# Editing an antibody Fv against a Sphingosinicellaceae DUF2185 protein

The target is a DUF2185 domain-containing protein from Sphingosinicellaceae, and the sequence used may represent a single domain. Its site spans strands bearing aromatic and basic side chains, an acidic helix, and loops rich in proline and carboxylates.

Target sequence: MTVDVGDFCLVDQCILTDGVKVGFLYREPPEPGEPHGDSGWSIRGEAGDATDAEIDARAIAYVPLAAVLAVDDSWRHLVDSSPGSAFARSPRTWKFEAVDPDAE

Starting Fv: VH: EVQLVESGGGLVQPGGSLRLSCATSGYYIYWSREHWVRQAPGKGLEWVASIKVDIGRTNYNQRFKGRFTISLDKSKRTAYLQMNSLRAEDTAVYYCASHFVMDIEYWGQGTLVTVSS VL: DIQMTQSPSSLSASVGDRVTITCRASQSISYDGTNFLHWYQQKPGKAPKVLISYASTLKSGVPSRFSGSGSGTDFTLTISSLQPEDFATYYCQHGLTRPWTFGQGTKVEIK

Predicted starting complex, target first:
């Protein structure tokens, strides 16, 4: 289905404010009854040199998909992916690859 | 290695309270949903509650509304189930499960809660 | 809430038999081309183990004799040639909406 980019998503705040690029994203069924509409997208920043503890401590923002695309549109071709989809940016090629639900 | 380890089960009298813990390791917990699922002796699986860790959004099976509360401490990578006003029917093995990144699921081995005089 | 009904509640079969378990949701658990139906195996004294996700995706390490099919409200788990280690209880579960619910379980006994 075509996603309305005005619908909201959960995103690591560092993507919006600190220049961190999208590194991983996954889509769940949209939550009904959300006041702004819910796309079902959760969008996580690339790890860079961050430790696991720093990653777990990242702050989350709840914003329109369009706000994330405005600062990093490298995942735009993935935005209409069905719920149940997940994608990781390869550190080697810098391209997104589908995450096999059966993997690790 | 992913691990989920439940603790805090035991014997408790009707009307009592008990807090279960689920210590997790091996994945980014803030990317997960943590769940409690229970199984009464000889019975099937019953979903109890979940928490979407990044935003703290909780969901409950209505059968337990007002008596059970799920919570999470990200710094300790530990989920909790606070159980109040316990009844004999709450006797069960309580499993912690993680829904990490879509359909990747990990389960603990469970902790037994017995509610008896 | 979406109720999940399994059939049969129990069965006995011989090694080598084809076993079929059905699961019916009280309303559709499909969304945007995805079926949010999962199958679990549970052996006595152990935690459940997921066998099949999204109706038909076989999880890593699960023998190919297990398969899943169906869409919408009607789903089937099939074991093509029952083995002794398949003695267990099987559950379906939907994950589309909250609360998540499990079927009542199907106990498979080996004759």

All structures and outcomes here come from computation, and none reflects a measured affinity. The prefixes H: and L: mark the binder's heavy and light chains, while target residues have no prefix. Numbering is sequential along each chain. Each step is compared with the incumbent, the best design so far.

In the starting model, CDR-H1 meets the helix around D56 and sets H:W31 against F24 and R44. CDR-L1 covers P29, P30 and P83, and basic binder residues pair with E28, E31 and E34.

## Step 1: L:S60→K

L:S60, in CDR-L2, makes a backbone hydrogen bond to D102. With lysine in its place, the modelled interface deteriorates. The lysine keeps that bond and rests against D102 without forming a salt bridge, while the distant bond from H:I29 to D56 disappears. The local contacts do not explain the loss.

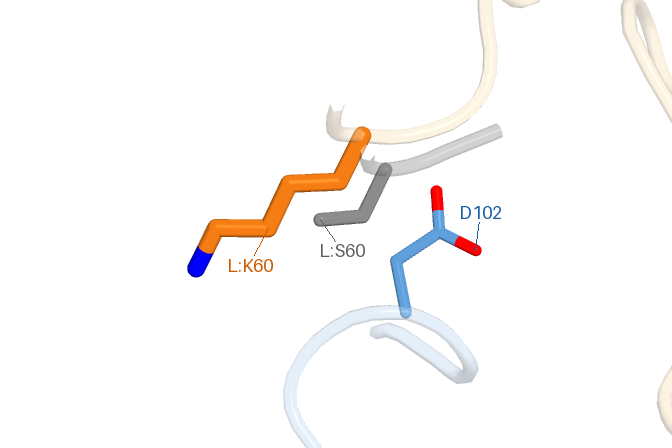
L:S60→K beside D102, with the old side chain gray, the new one orange and the target blue. Dashes in these pictures mark polar contacts in a single prediction; only those that persist from model to model count as bonds in the text.

## Step 2: H:Y30→R + H:I104→L + L:D32→E + L:P99→V

H:Y30 hydrogen-bonds to D12 and lies against D56, R58 and I60. L:D32 pairs with R27 and contacts M1, S82 and P83; H:I104 and L:P99 have no stable partner. The calculation disfavors the combination.

The pose shifts, and H:R30 forms a salt bridge with D56, but L:E32 retains only M1. The new ion pair may not repay the contacts lost by both loops.

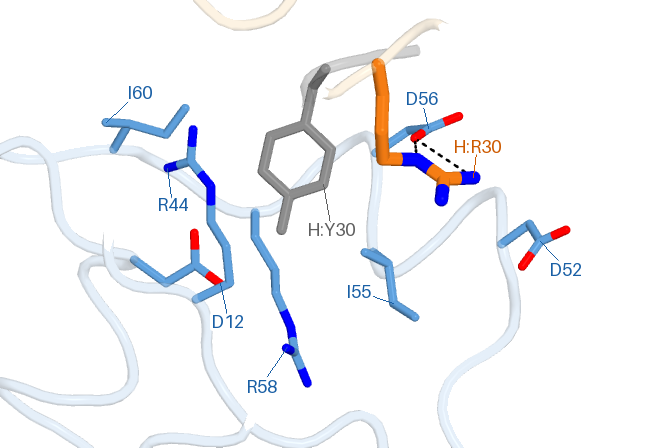
H:Y30→R among D12, I55, D56, R58 and I60.

## Step 3: H:Y30→L + H:V101→I + L:S60→A

H:Y30 reaches from D12 to I60 as before, H:V101 touches F24, and L:S60 bonds to D102. Predicted affinity decreases.

H:L30 only grazes D56, H:I101 meets Y26 and G84 instead of F24, and L:A60 preserves the backbone bond. Leucine is a plausible liability, since it gives up the tyrosine's contacts and offers no polar group in return.

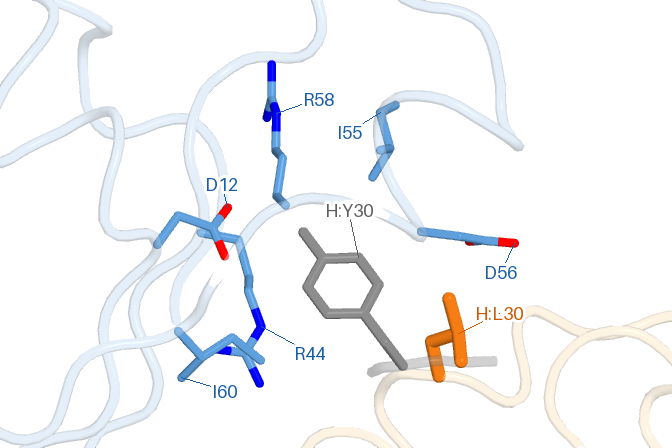
H:Y30→L with D12, D56, R58 and I60 nearby.

## Step 4: H:E105→K

H:E105, in CDR-H3, has no lasting contact with the target. Reversing its charge improves the modelled interface, and this design becomes the incumbent.

H:K105 lies along D102 and hydrogen-bonds to its backbone, while H:W31 and H:F100 gain contact with Y26. The target's C-terminal tail carries D100, D102 and E104, so a cation probably suits this neighborhood better than another carboxylate, even without a salt bridge.

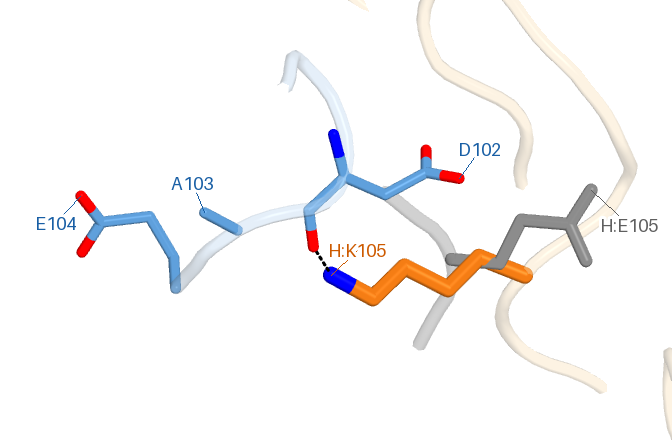
H:E105→K next to D102, A103 and E104.

## Step 5: H:R33→G + H:F100→T + H:K105→G + L:F36→Y

H:R33 pairs with E28, H:F100 covers F24, Y26 and P101, H:K105 holds D102, and L:F36 touches P29 and P83. The result is a large predicted loss.

Neither glycine engages the target, H:T100 trades its nonpolar contacts for a hydrogen bond to D102, and L:Y36 keeps only P29. The pose moves, taking H:W31 off F24 and Y26. Removing charged anchors and aromatic bulk together likely unseats the Fv.

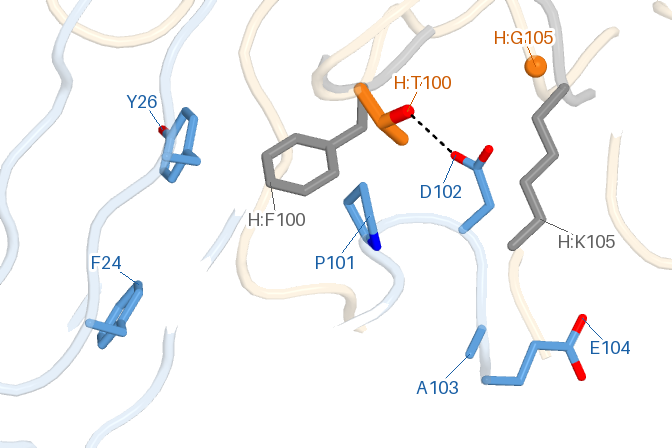
H:F100→T + H:K105→G with F24, Y26, P101 and D102.

## Step 6: H:Y30→K + H:F100→I + L:Y54→H + L:L96→M

In the incumbent, H:Y30 touches D56, H:F100 covers F24, Y26 and P101, L:Y54 meets G84, and L:L96 brushes P29. Predicted affinity decreases sharply.

H:K30 bonds to the I55 backbone and L:M96 remains marginal, but L:H54 disengages and H:I100 only skims Y26 and E28. A β-branched side chain may fit the aromatic patch poorly, as with threonine in step 5, although neither step isolates that position.

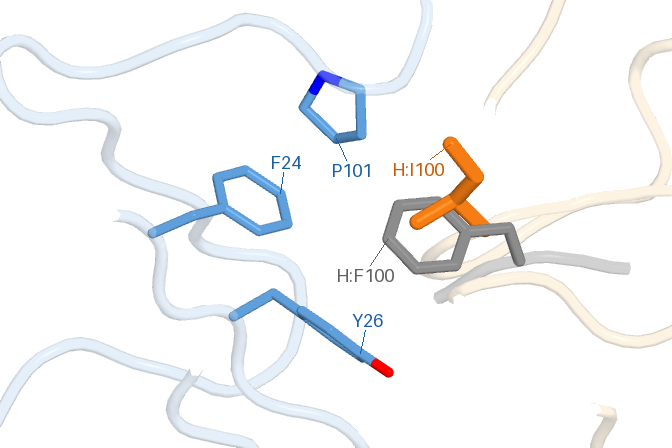
H:F100→I facing F24, Y26 and P101.

## Step 7: H:S32→Y

H:S32, in CDR-H1, makes no persistent target contact. Tyrosine here is disfavored by the calculation. The ring finds no partner either, and neighboring H:W31 loses its contact with Y26, suggesting that the added bulk disturbs the loop.

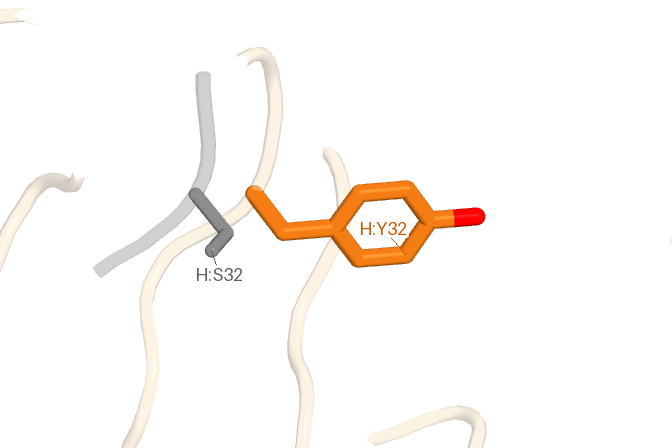
H:S32→Y, with no target residue close enough to draw.

## Step 8: H:R57→N + L:D32→E + L:R98→Y

These residues all form salt bridges: H:R57 with E34, L:D32 with R27, and L:R98 with E31. The modelled interface deteriorates.

L:E32 keeps its bridge, but H:N57 is out of contact and L:Y98 scarcely reaches E31. H:K52 also loses its pairing with E28. Weaker charge matching along this glutamate-rich loop is the likely cause.

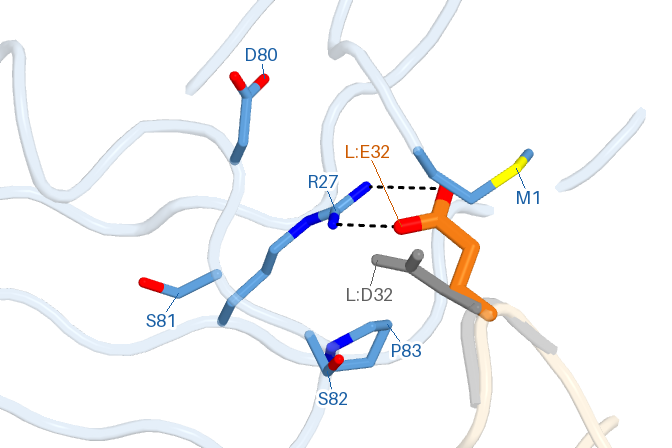
L:D32→E near M1, R27, S82 and P83.

## Step 9: H:W31→F + H:K52→R + L:Y31→S + L:D32→S

H:W31 lies across F24, Y26 and R44, and H:K52 meets L10 and E28. L:Y31 covers P30 and P83, beside the L:D32 contacts with M1, R27 and S82. The calculation strongly disfavors these edits.

H:R52 keeps E28 and bonds to S42, but H:F31 retains only F24, and the serines almost leave the target. Shrinking side chains in two separate patches probably removes too much contact surface.

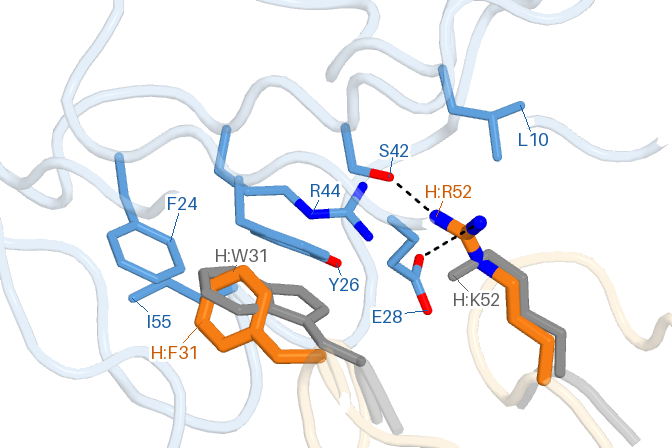
H:W31→F + H:K52→R among F24, Y26, E28, S42 and R44.

## Step 10: L:G95→T

L:G95, in CDR-L3, makes glancing contact with P29. The edit brings a predicted loss. Threonine has no stable target partner, and the contacts offer little explanation; its branching may constrain the loop.

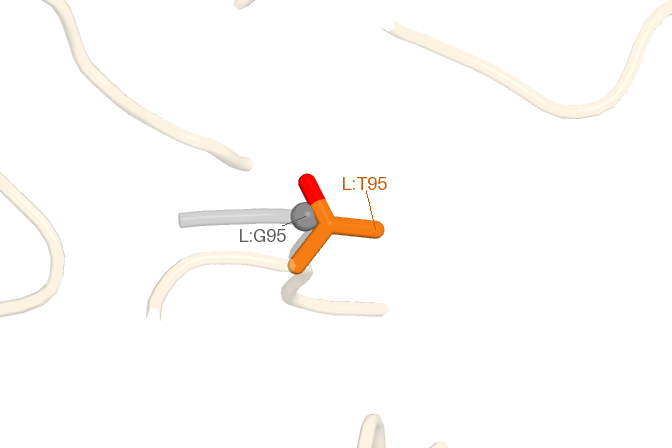
L:G95→T, with no target residue within drawing range.

## Step 11: H:D103→S + L:Y54→R + L:G95→T + L:T97→S

H:D103 sits near the like-charged D102, L:Y54 touches G84, and L:G95 and L:T97 brush P29 and P32, respectively. Predicted affinity increases, and all four edits enter the incumbent.

L:R54 forms salt bridges with D100 and D102, H:S103 removes a carboxylate from beside the tail, and H:K105 gains a bond to the A103 backbone. The edited CDR-L3 residues make little or no contact. Better electrostatics at the tail is the likeliest explanation, and L:G95→T, disfavored alone, may simply be carried along.

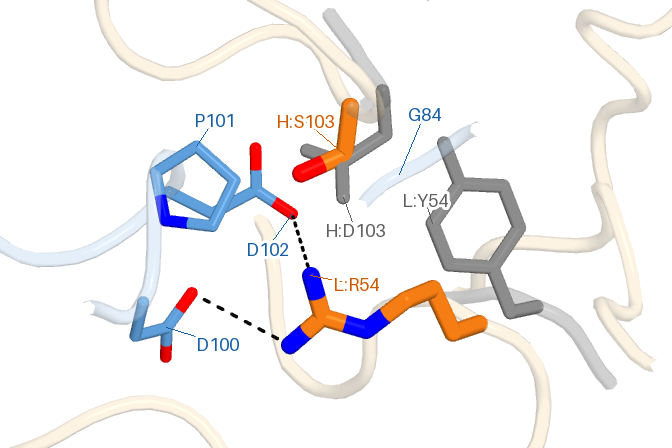
L:Y54→R + H:D103→S beside G84, D100, P101 and D102.

## Step 12: H:Y28→F + H:R33→Y + H:D54→G + L:D32→N

H:Y28 currently lacks a stable partner. H:R33 pairs with E28 and E31, H:D54 with R44, and L:D32 with R27. Predicted affinity is essentially unchanged, so the incumbent stays.

H:F28 settles against D52, I55 and D56, and H:Y33 hydrogen-bonds to E28. H:G54 only grazes I60, and L:N32 keeps just S82. New contact with the helix may offset the lost salt bridges.

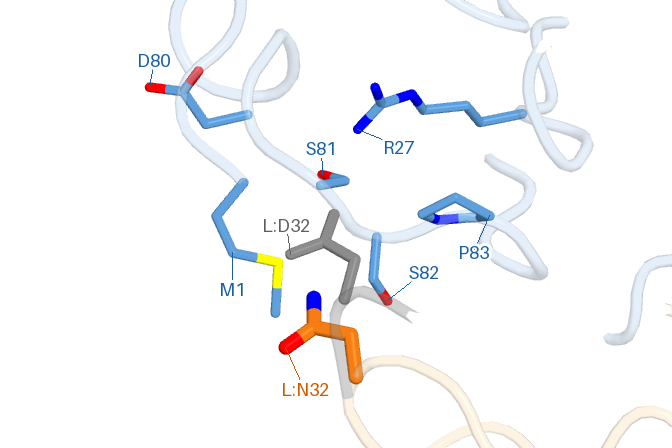
L:D32→N with M1, R27, S82 and P83.

## Step 13: L:F36→L

L:F36, in CDR-L1, rests against P29 and P83. The calculation shows no clear preference, and the edit is not kept. Leucine holds P29 alone, while H:M102 gains both prolines and L:T34 leans on P83. These neighbors appear to compensate for the missing ring.

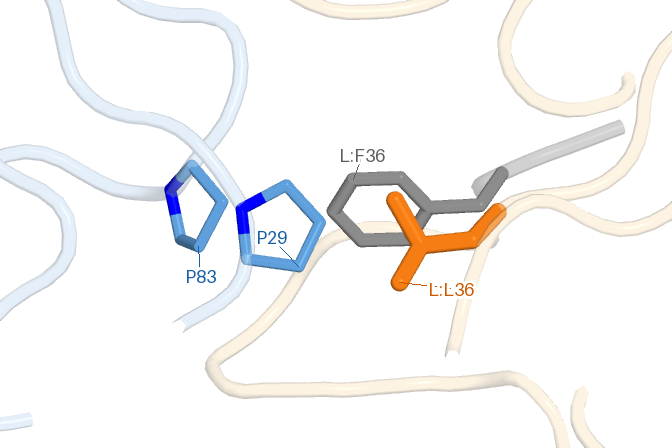
L:F36→L next to P29 and P83.

## Step 14: H:R57→G + H:V101→I + H:S103→L + H:Y106→W

H:R57 pairs with E34, H:V101 meets Y26, G84 and P101, and H:S103 skims D102. H:Y106 lies against E104 and bonds to its backbone. The modelled interface deteriorates.

H:I101 and H:L103 add no partners, H:G57 and H:W106 lose theirs, and the bridge from H:D54 to R44 breaks. The loss plausibly reflects polar contacts given up without useful packing from the larger side chains.

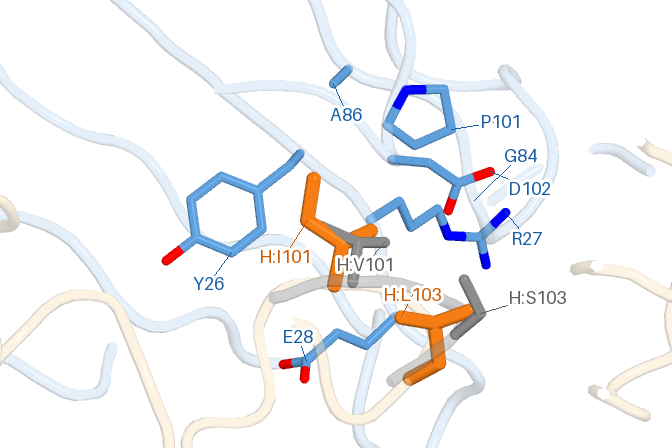
H:V101→I + H:S103→L near Y26, G84, P101 and D102.

## Step 15: H:I55→V + H:F100→L + L:Y31→L

H:I55 touches L10 and I60, H:F100 covers F24, Y26 and P101, and L:Y31 meets M1, P30 and P83. Predicted affinity holds about level, leaving the incumbent in place.

H:V55 keeps its partners, H:L100 retains F24 and Y26, and L:L31 contacts P29 and P83. Unlike threonine and isoleucine, leucine branches farther from the backbone, which may let it stand in for H:F100.

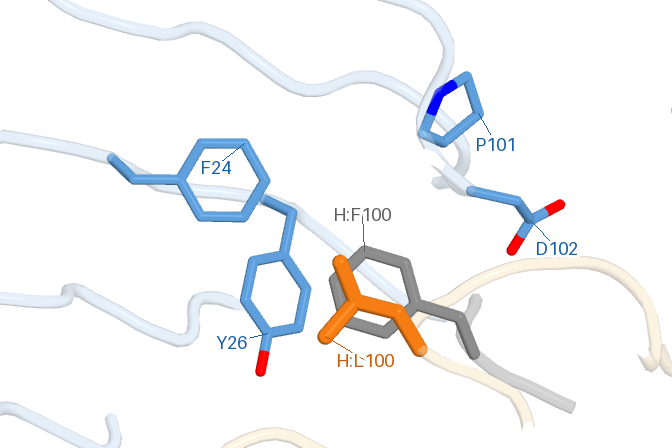
H:F100→L facing F24, Y26 and P101.

## Step 16: H:I55→L + H:Y106→K + L:D32→S + L:T95→Y

H:I55 contacts L10 and I60, H:Y106 holds E104, L:D32 engages M1, R27, S82 and P83, and L:T95 brushes P29. This set yields a predicted loss.

H:L55 keeps only L10, and L:S32 and L:Y95 make faint contacts at most. H:K106 finds no partner, so positive charge near the tail is not sufficient by itself. Loosening both CDR-L1 and the hold on E104 may explain the result.

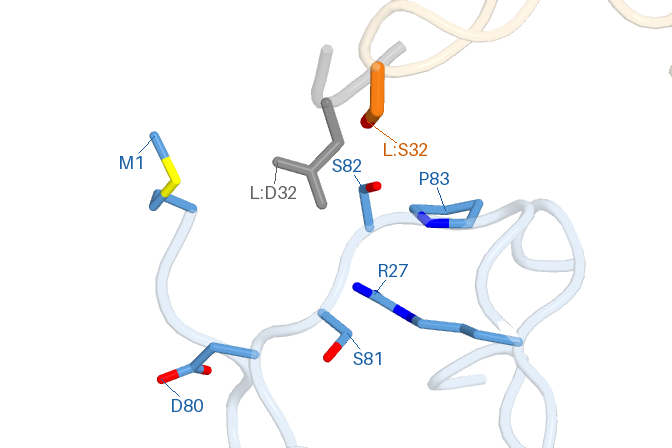
L:D32→S beside M1, R27, S82 and P83.

## Step 17: H:Y30→S + L:R98→Q + L:P99→V

H:Y30 now touches only D56, L:R98 pairs with E31, and L:P99 has no lasting contact. The calculation favors this combination, which becomes the incumbent.

H:S30 hydrogen-bonds to D56 and makes backbone bonds to R44 and D56. Its neighbors H:I29 and H:W31 regain backbone bonds to D56 and Y26, and L:Q98 keeps E31 through a hydrogen bond. A small polar residue may let CDR-H1 sit closer than arginine, leucine or lysine does. Credit remains shared, however, and L:V99 could act indirectly despite making no contact.

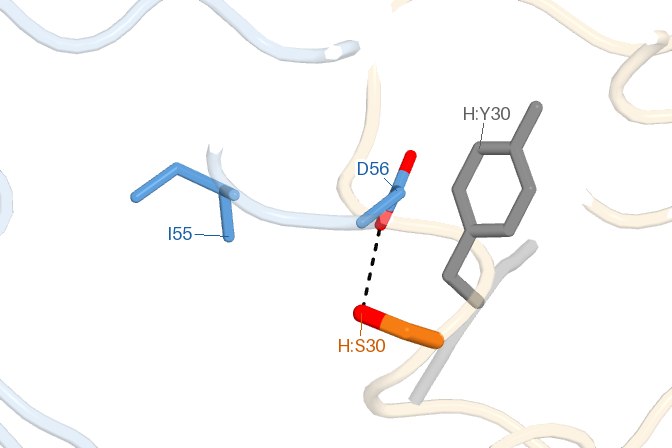
H:Y30→S next to I55 and D56.

## Step 18: H:W31→Y + L:D32→E + L:T34→R + L:Q98→Y

H:W31 contacts F24, Y26, R44 and I55, and L:D32 meets M1, S82 and P83. L:T34 bonds to the P83 backbone, and L:Q98 to E31. The modelled interface is about as good as before, and the incumbent is retained.

H:Y31 reproduces the tryptophan's contacts, L:E32 exchanges S82 for a bridge to R27, L:R34 adds bonds to G84 and S85, and L:Y98 bonds to the P29 backbone. The added polar contacts may do little more than replace bonds to water.

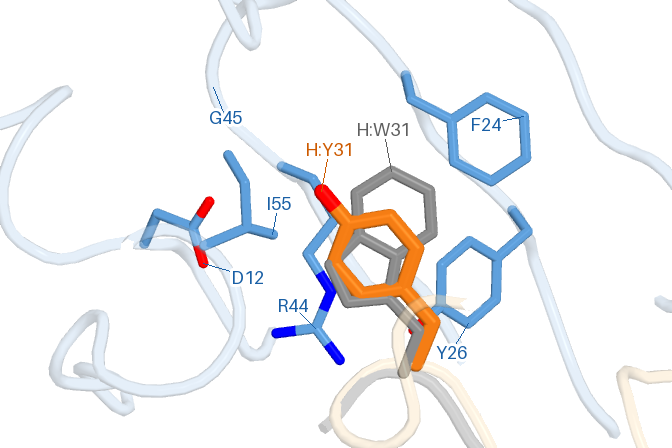
H:W31→Y among F24, Y26, R44 and I55.

## The final design and what the target favors

The best design is that of step 17, a large predicted gain over the start with a confidently modelled interface. It carries H:Y30→S + H:D103→S + H:E105→K + L:Y54→R + L:G95→T + L:T97→S + L:R98→Q + L:P99→V.

Final Fv: VH: EVQLVESGGGLVQPGGSLRLSCATSGYYISWSREHWVRQAPGKGLEWVASIKVDIGRTNYNQRFKGRFTISLDKSKRTAYLQMNSLRAEDTAVYYCASHFVMSIKYWGQGTLVTVSS VL: DIQMTQSPSSLSASVGDRVTITCRASQSISYDGTNFLHWYQQKPGKAPKVLISRASTLKSGVPSRFSGSGSGTDFTLTISSLQPEDFATYYCQHTLSQVWTFGQGTKVEIK

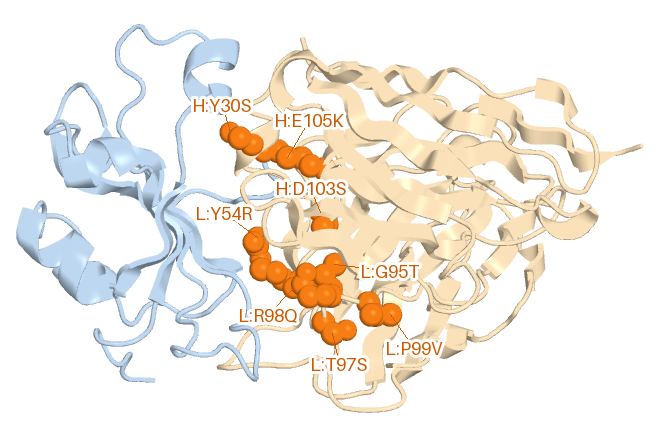
The final complex, with the target pale blue, the binder pale orange and side chains that differ from the start as orange spheres.

The predictions favor a nonpolar center in which H:W31 and H:F100 cover F24 and Y26, with tyrosine and leucine, respectively, as tolerated alternatives. The prolines P29, P30 and P83 suit aromatic or leucine side chains at L:31 and L:36. At the helix, the favored design has a small hydrogen-bonding residue at H:30, with the loop backbone engaging D56.

Around this center, the calculation favors matching the target's acidity. The tail suits cations at H:105 and L:54 and a small neutral residue at H:103, though only H:E105→K is shown to help on its own. H:R33, H:K52 and H:R57 serve the glutamate-rich loop, where neutral hydrogen-bond donors can suffice at H:33 and L:98.

The predictions argue against lysine at L:60 and a bulky ring at H:32. With less certainty, because the edits come in groups, they also disfavor β-branching at H:100, serine at L:32, and giving up H:R57 or H:Y106.